User: Which surface of the Pseudomonas CobE/GbiG C-terminal domain-containing protein does this minibinder cover?
Target: MPLPIPSLLIAGIGCRRGCSAEHLRALLERTLGEHGRSLAELDALASIDGKRDEPGLRQLATLLERPVHFLAPAVLHDYEPRLLSPSAVALRETGCSSVAEAAALALAERLGGGRADLLGAKRSDDRASIALARLLTERELP
Starting binder: MDPLARYAFELLVRAREFPELRSRLAAAFRDPRRDPDGSVTNMAVPMSREELDRIAREIDALQ

In silico complex, binder last:
């Protein structure tokens, strides 16, 4: 069993087709800033497999020098009970009520080797949604 | 996940405050792979275990 990665921070991203890397970066910086975090603290990006060919997401990962994972819908489905801002529209369009929140949690747990939690509900605008997940410490586990 | 890719990722997390090391490790995460569960990752590692071990020692020396 891999050891947990303390202080792991993952951004989950849902976006409309054609959303630019610049738009995503700006939203990500704003989202991080609302939680007192910086881009330097971010360890990886996550989204849903259907977005794997979105140039903006891939360009963002390159700019940040961090990996990006595109998670299968079935993987994300297991996270439905843990979402803070589920959306019927998102569920209908992607099969997931919040790609941003589900992807952040799923990747944080997959890479971190432990229990993760959202820093808060996703932040959304007209092109994208971003959520942040972190790995819980032993003190924080129920 | 491929054990070498996991090792490289752990080093990338530890190197987050050291830009030169971060850049060397980030090059390892450019080639997508499909996992058995259908997810797609860009965690193919072109670096050898020996290269990663050298980077780990550099990180240890900075901490």
């Amino acid at each position: 069993m891999p050891l947990p990665i303390p202080s792991l921070l993952i951004a989950g991203i849902g976006c409309r087709r054609g959303c630019s890397a610049e738009h995503l970066r700006a939203l990500l910086e704003r989202t991080l800033g609302e939680h007192g975090r910086s881009l330097a603290e971010l360890d990886a990006l996550a989204s849903i497999d259907g977005k794997r060919d979105e140039p903006g997401l891939r360009q963002l990962a390159t700019l940040l020098e961090r990996p990006v994972h595109f998670l299968a819908p079935a993987v994300l489905h297991d996270y439905e009970p843990r979402l803070l801002s589920p959306s019927a529209v998102a569920l209908r369009e992607t099969g997931c009520s919040s790609v941003a929140e589900a992807a952040a949690l799923a990747l944080a747990e997959r890479l971190g080797g432990g229990r993760a939690d959202l820093l808060g509900a996703k932040r959304s605008d007209d092109r994208a949604s971003i959520a942040l997940a972190r790995l819980l410490t032993e003190r924080e586990l129920p | 996940m491929d054990p070498l890719a996991r090792y490289a990722f752990e080093l990338l997390v530890r190197a987050r405050e050291f830009p030169e090391l971060r850049s060397r490790l980030a090059a390892a995460f450019r080639d997508p792979r499909r996992d058995p569960d259908g997810s797609v990752t860009n965690m193919a590692v072109p670096m050898s275990r020996e290269e990663l071990d050298r980077i780990a020692r550099e990180i240890d020396a900075l901490q």

Expert: It covers the target's strand V68–L71 and a largely hydrophobic patch including I5, L8, P67 and L111, bordered by charged residues. All structures here, and all gains, losses and ties, are computational estimates rather than measurements. Each candidate is compared with the reference, the best design so far.

User: Does predicted binding get better or worse with R22H/V40I?

Expert: Much worse, most likely. In the reference, helix 2's R22 lies against target R66 despite their like charges, and strand 2's V40 pairs its backbone with target F70. The candidate has no reliable modelled placement, so the cause is unclear.

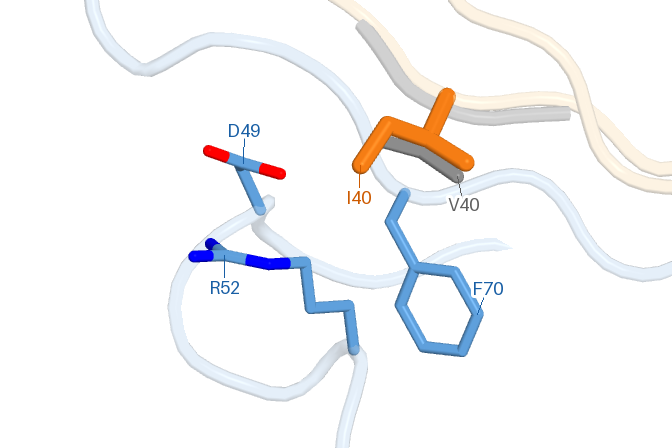
V40I near target D49, R52 and F70, with the old side chain gray, the new orange and target residues blue. These views use one predicted model apiece and draw its polar contacts as dashes; the description keeps to bonds found in a majority of the models.

User: Is L12F/P32E worth synthesizing, going by predicted affinity?

Expert: Likely yes: predicted binding improves, making this the reference. In helix 1, L12 meets target P67, while the larger phenylalanine also reaches target D43 and R66. Loop residue 32 goes from grazing target R58 to forming a salt bridge with it. Either substitution could be responsible.

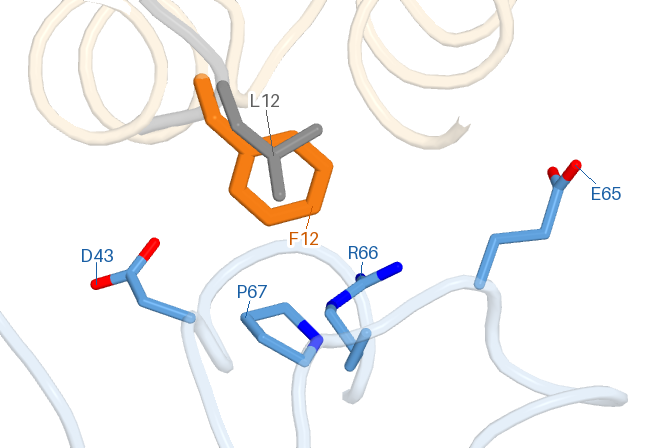
L12F with target D43, E65, R66 and P67.

User: Is F12Y/V13H expected to bind less well than the reference?

Expert: Yes, weaker binding is predicted. Tyrosine adds hydrogen bonds to target E65 and R66. Histidine keeps valine's contacts with target I5 and D43, adding hydrogen bonds to D43 and the P6 backbone. However, binder F9 and R16 lose contacts, and the new bonds may not repay the cost of stripping water from polar groups.

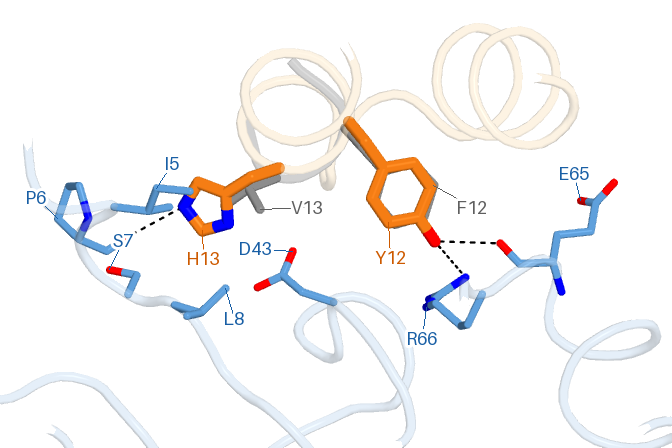
F12Y/V13H with target I5–L8, D43, E65 and R66.

User: Is F29I modelled as a stronger or weaker binder?

Expert: Much weaker, by prediction. Both side chains rest on target P67 from a binder loop, so the contacts explain little. A flat aromatic ring may fit against proline better than branched isoleucine does.

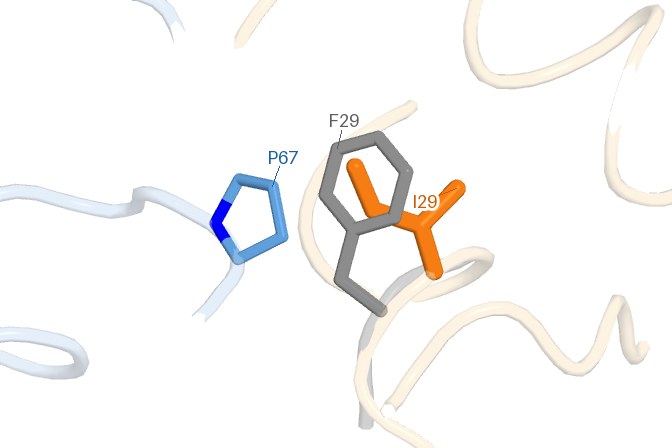
F29I with target P67.

User: Does G38N/V40W help or hurt predicted binding?

Expert: It most likely hurts badly. In strand 2, residue 38 shifts from brushing target D49 and A72 to brushing R52. Tryptophan reaches target L111 but loses the backbone pairing with F70, and binder R34 loses its salt bridge to target D49. The added bulk may dislodge the strand.

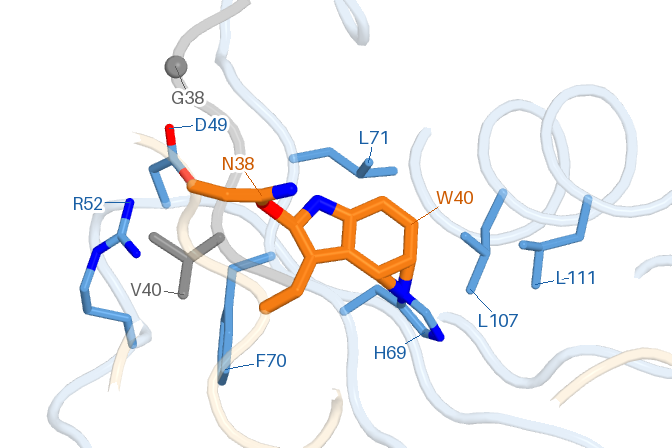
G38N/V40W with target D49, R52, H69–L71, L107 and L111.

User: Is V13I/E32P worth making?

Expert: No, it is predicted to bind worse. Isoleucine trades target I5 for L8, while binder F9 and F12 lose touch with target D43. Restoring proline also removes the salt bridge to target R58. Both are plausible costs.

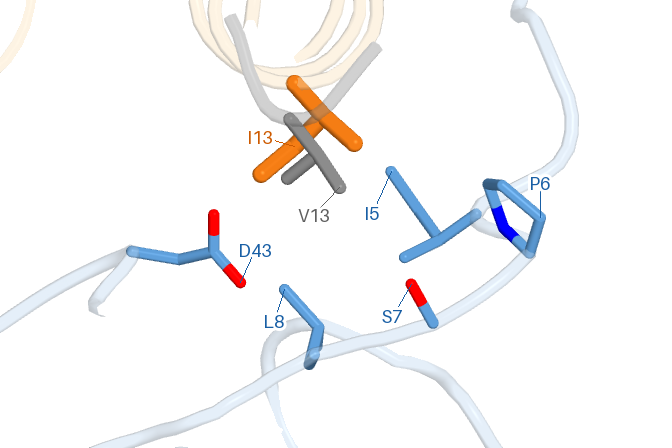
V13I with target I5–L8 and D43.

User: Is weaker binding predicted for E17R/A27P/D35L?

Expert: No, better binding is expected, and this becomes the reference. Loop position 17 and helix 2 position 27 make no lasting target contact before or after, and strand 1's residue 35 only skims target R110 either way. Binder T41 gains a hydrogen bond to target H69, but the benefit has no clear source.

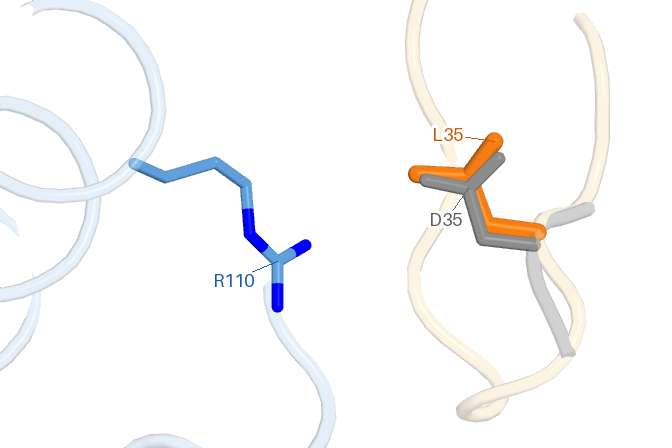
D35L with target R110.

User: Is A26V/F29A computed to be stronger or weaker than the reference?

Expert: Far weaker in the model. Helix 2's residue 26 still meets target E65. Alanine at 29 gives up the ring's contacts with target R66 and P67, only grazing R58 and T62. Given F29I, losing the ring is the likelier cause.

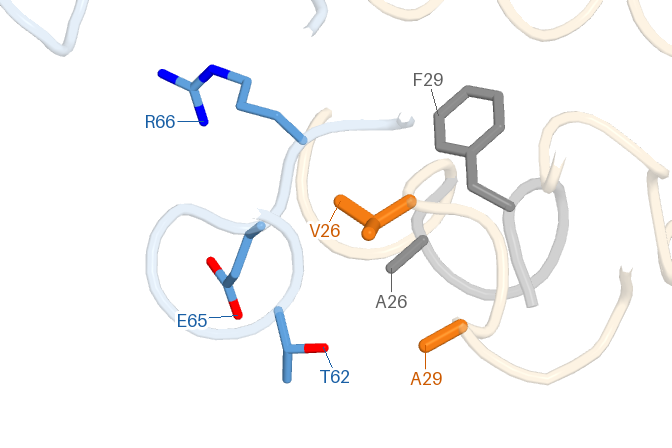
A26V/F29A with target T62, E65 and R66, the old binder overlaid on the new pose.

User: Does modelled binding improve or decline with N42E?

Expert: It most likely declines sharply. N42, in the loop after strand 2, nestles against target P67 and V68 and hydrogen-bonds to the V68 backbone. Glutamate keeps none of this, perhaps because it is longer and lacks asparagine's side-chain hydrogen-bond donor.

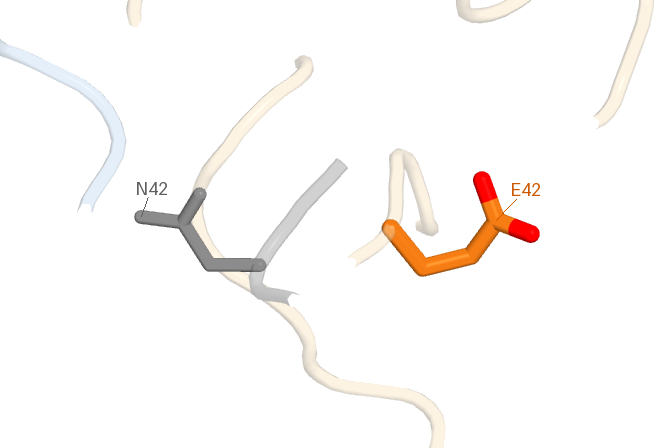
N42E, the old binder overlaid on the new pose, with no target residue close enough to draw.

User: Would F12N be worth synthesizing?

Expert: Probably not; predicted binding looks unchanged. Asparagine only lightly touches target D43, R66 and P67, where phenylalanine sat snugly. The ring therefore seems dispensable, which cautions against crediting it for the earlier gain.

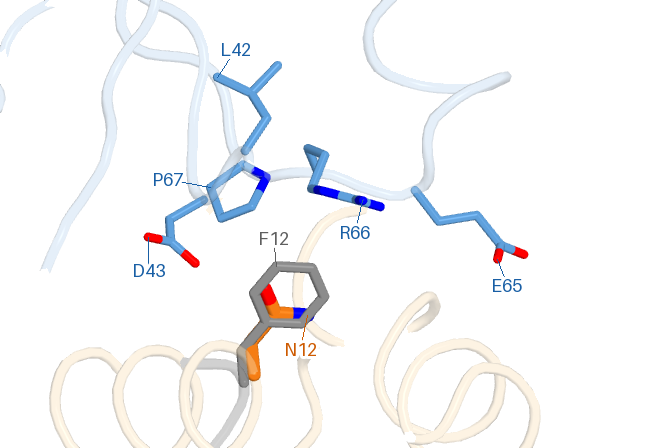
F12N with target L42, D43 and E65–P67.

User: Would F29H/R34E be expected to bind less well?

Expert: Yes, far weaker binding is predicted. Histidine leaves target R66 and P67 for T62, so a more polar ring seems a poor stand-in. In strand 1, reversing R34's charge removes its salt bridge to target D49, though it also ends the like-charge pairing with target R52. The substitutions' effects cannot be separated.

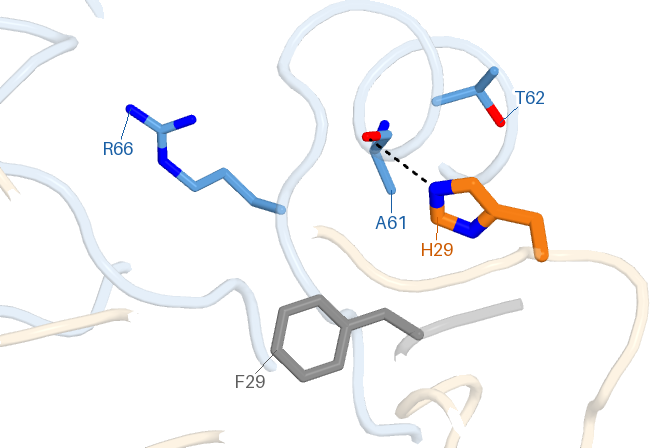
F29H with target A61, T62 and R66, the old binder overlaid on the new pose.

User: Is F18H/L62A predicted to bind more strongly or more weakly?

Expert: More strongly, by prediction, so it becomes the reference. Neither loop position 18 nor helix 3 position 62 holds a target contact before or after, leaving the gain unexplained by the interface.

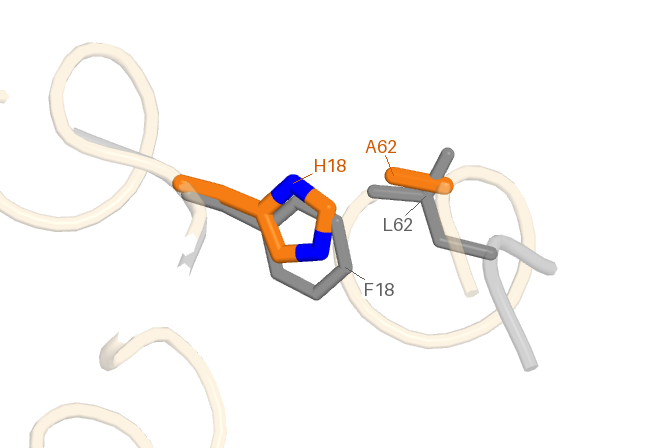
F18H/L62A, with no target residue close enough to draw.

User: Does computed affinity rise or fall with R6N/N42Q?

Expert: It most likely falls steeply. In helix 1, asparagine loses R6's hydrogen bond to the target L111 backbone, presumably being too short. Glutamine at 42 keeps the contacts with target P67 and V68 but drops a hydrogen bond to the R66 backbone. Either loss could matter.

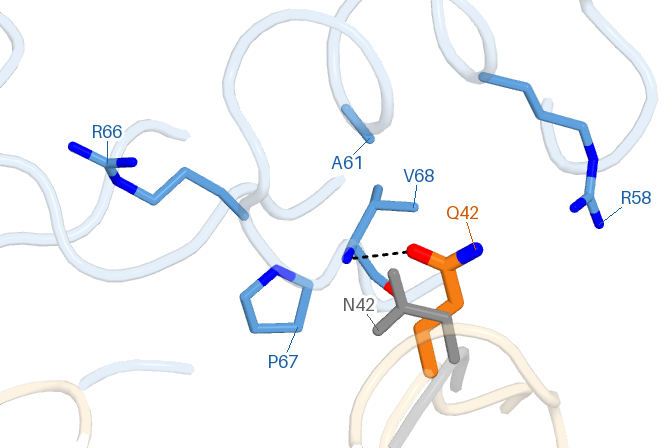
N42Q with target R58, A61 and R66–V68.

User: Is V13Y/A26K worth making, judging by predicted binding?

Expert: No, it is expected to bind far worse. Tyrosine adds a hydrogen bond to the target P6 backbone, and lysine a salt bridge to target E65. Yet binder F12 loses contact with target D43, and binder R16 with target A40 and E41. The larger side chains may push their neighbours off the surface.

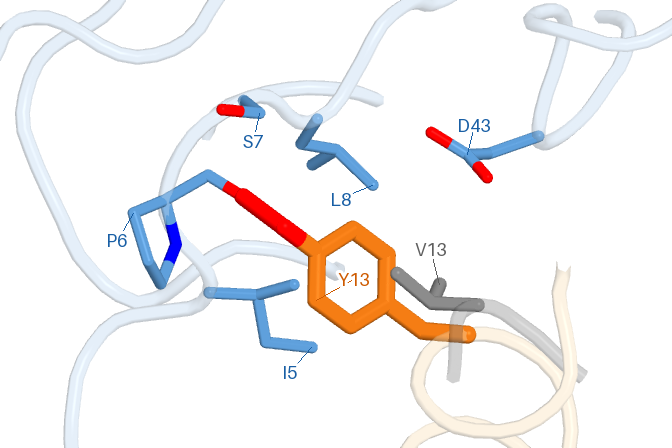
V13Y with target I5–L8 and D43.

User: Is E32D predicted to bind less well?

Expert: No, better binding is expected, and it becomes the reference. Glutamate bridges to target R52 and R58, whereas aspartate keeps only R58. The shorter, less flexible side chain may hold that pairing more cheaply, though the contacts alone do not explain the gain.

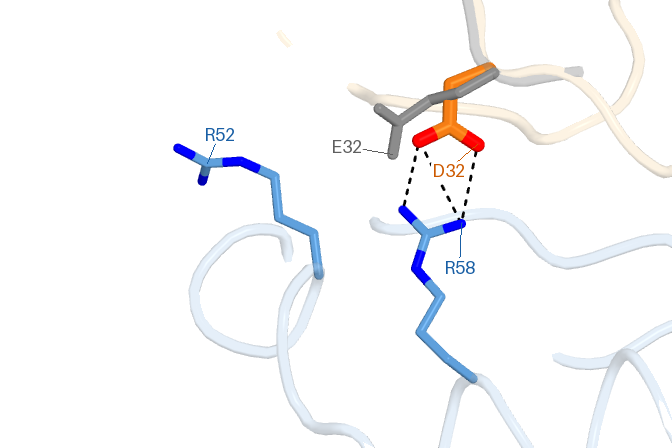
E32D with target R52 and R58.

User: Is M1N/F9H/M43N modelled as stronger or weaker?

Expert: It is predicted to be far weaker. The binder's first residue lets go of target L111. In helix 1, histidine gains a hydrogen bond to target H69 but loses F9's contacts with I5, L8 and D43. Loop residue 43 leaves target P67 and only brushes H69. Together, these polar replacements probably strip away useful hydrophobic contact.

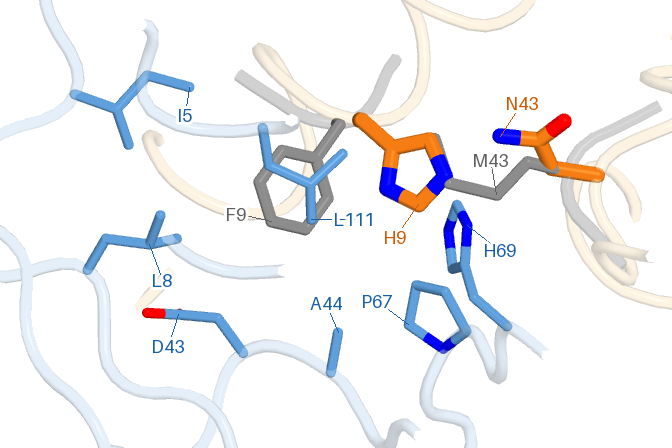
F9H/M43N with target I5, L8, D43, A44, P67, H69 and L111.

User: Does predicted affinity go up or down with S23H/S39V?

Expert: Most likely neither, so the reference stays. In helix 2, histidine keeps serine's hydrogen bond to target E65 and also leans against it. In strand 2, valine still meets target L71 but cannot hydrogen-bond to the A72 backbone as serine does. Gains and losses may cancel.

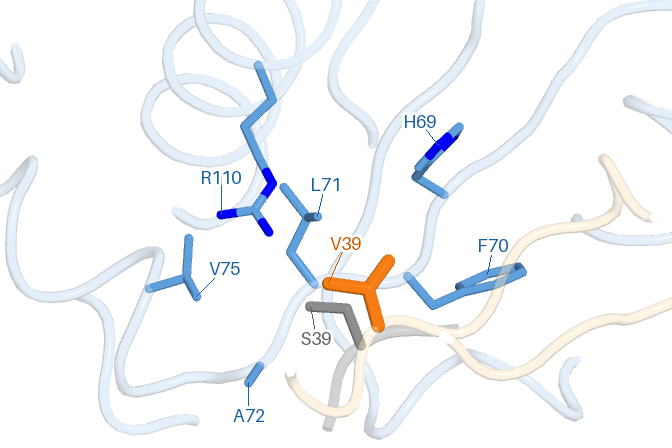
S39V with target H69–A72, V75 and R110.

User: Which design comes out best?

Expert: The one carrying L12F/E17R/F18H/A27P/P32D/D35L/L62A, with a confidently modelled interface and far better predicted binding than the start.
Final binder: MDPLARYAFELFVRARRHPELRSRLAPAFRDDRRLPDGSVTNMAVPMSREELDRIAREIDAAQ

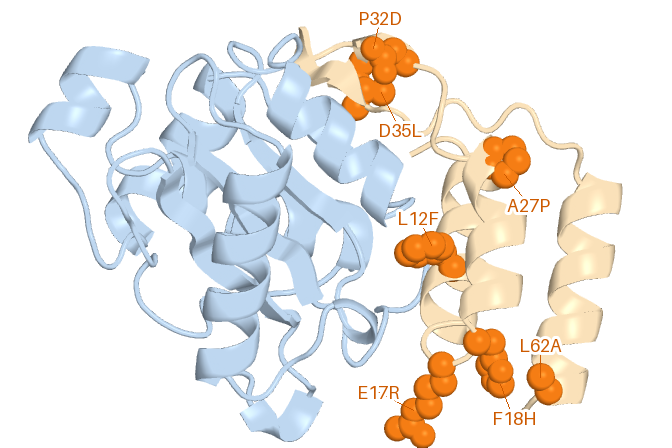
The final complex, target pale blue and binder pale orange, with side chains that differ from the start as orange spheres.

User: What does this target want from a binder?

Expert: The predictions favor phenylalanine at binder position 29 against target P67, asparagine at 42 along the target R66–V68 backbone, and aspartate at 32 facing target R58. Single substitutions support each of these choices.

On evidence from combined substitutions only, they also favor hydrophobic binder residues M1, F9 and M43 over the target's nonpolar patch, small V13 beside target I5, and compact G38 and V40 where the strands pair. Likewise, binder R6 suits the target L111 backbone, and binder R34 suits target D49. Binder position 12 accepts phenylalanine or asparagine, and 23 and 39 appear tolerant.

The predictions argue against replacing F29 or N42, crowding binder positions 13, 26, 38 and 40, or trading hydrophobic contact for polar groups. Extra hydrogen bonds and salt bridges do not by themselves mean better predicted binding.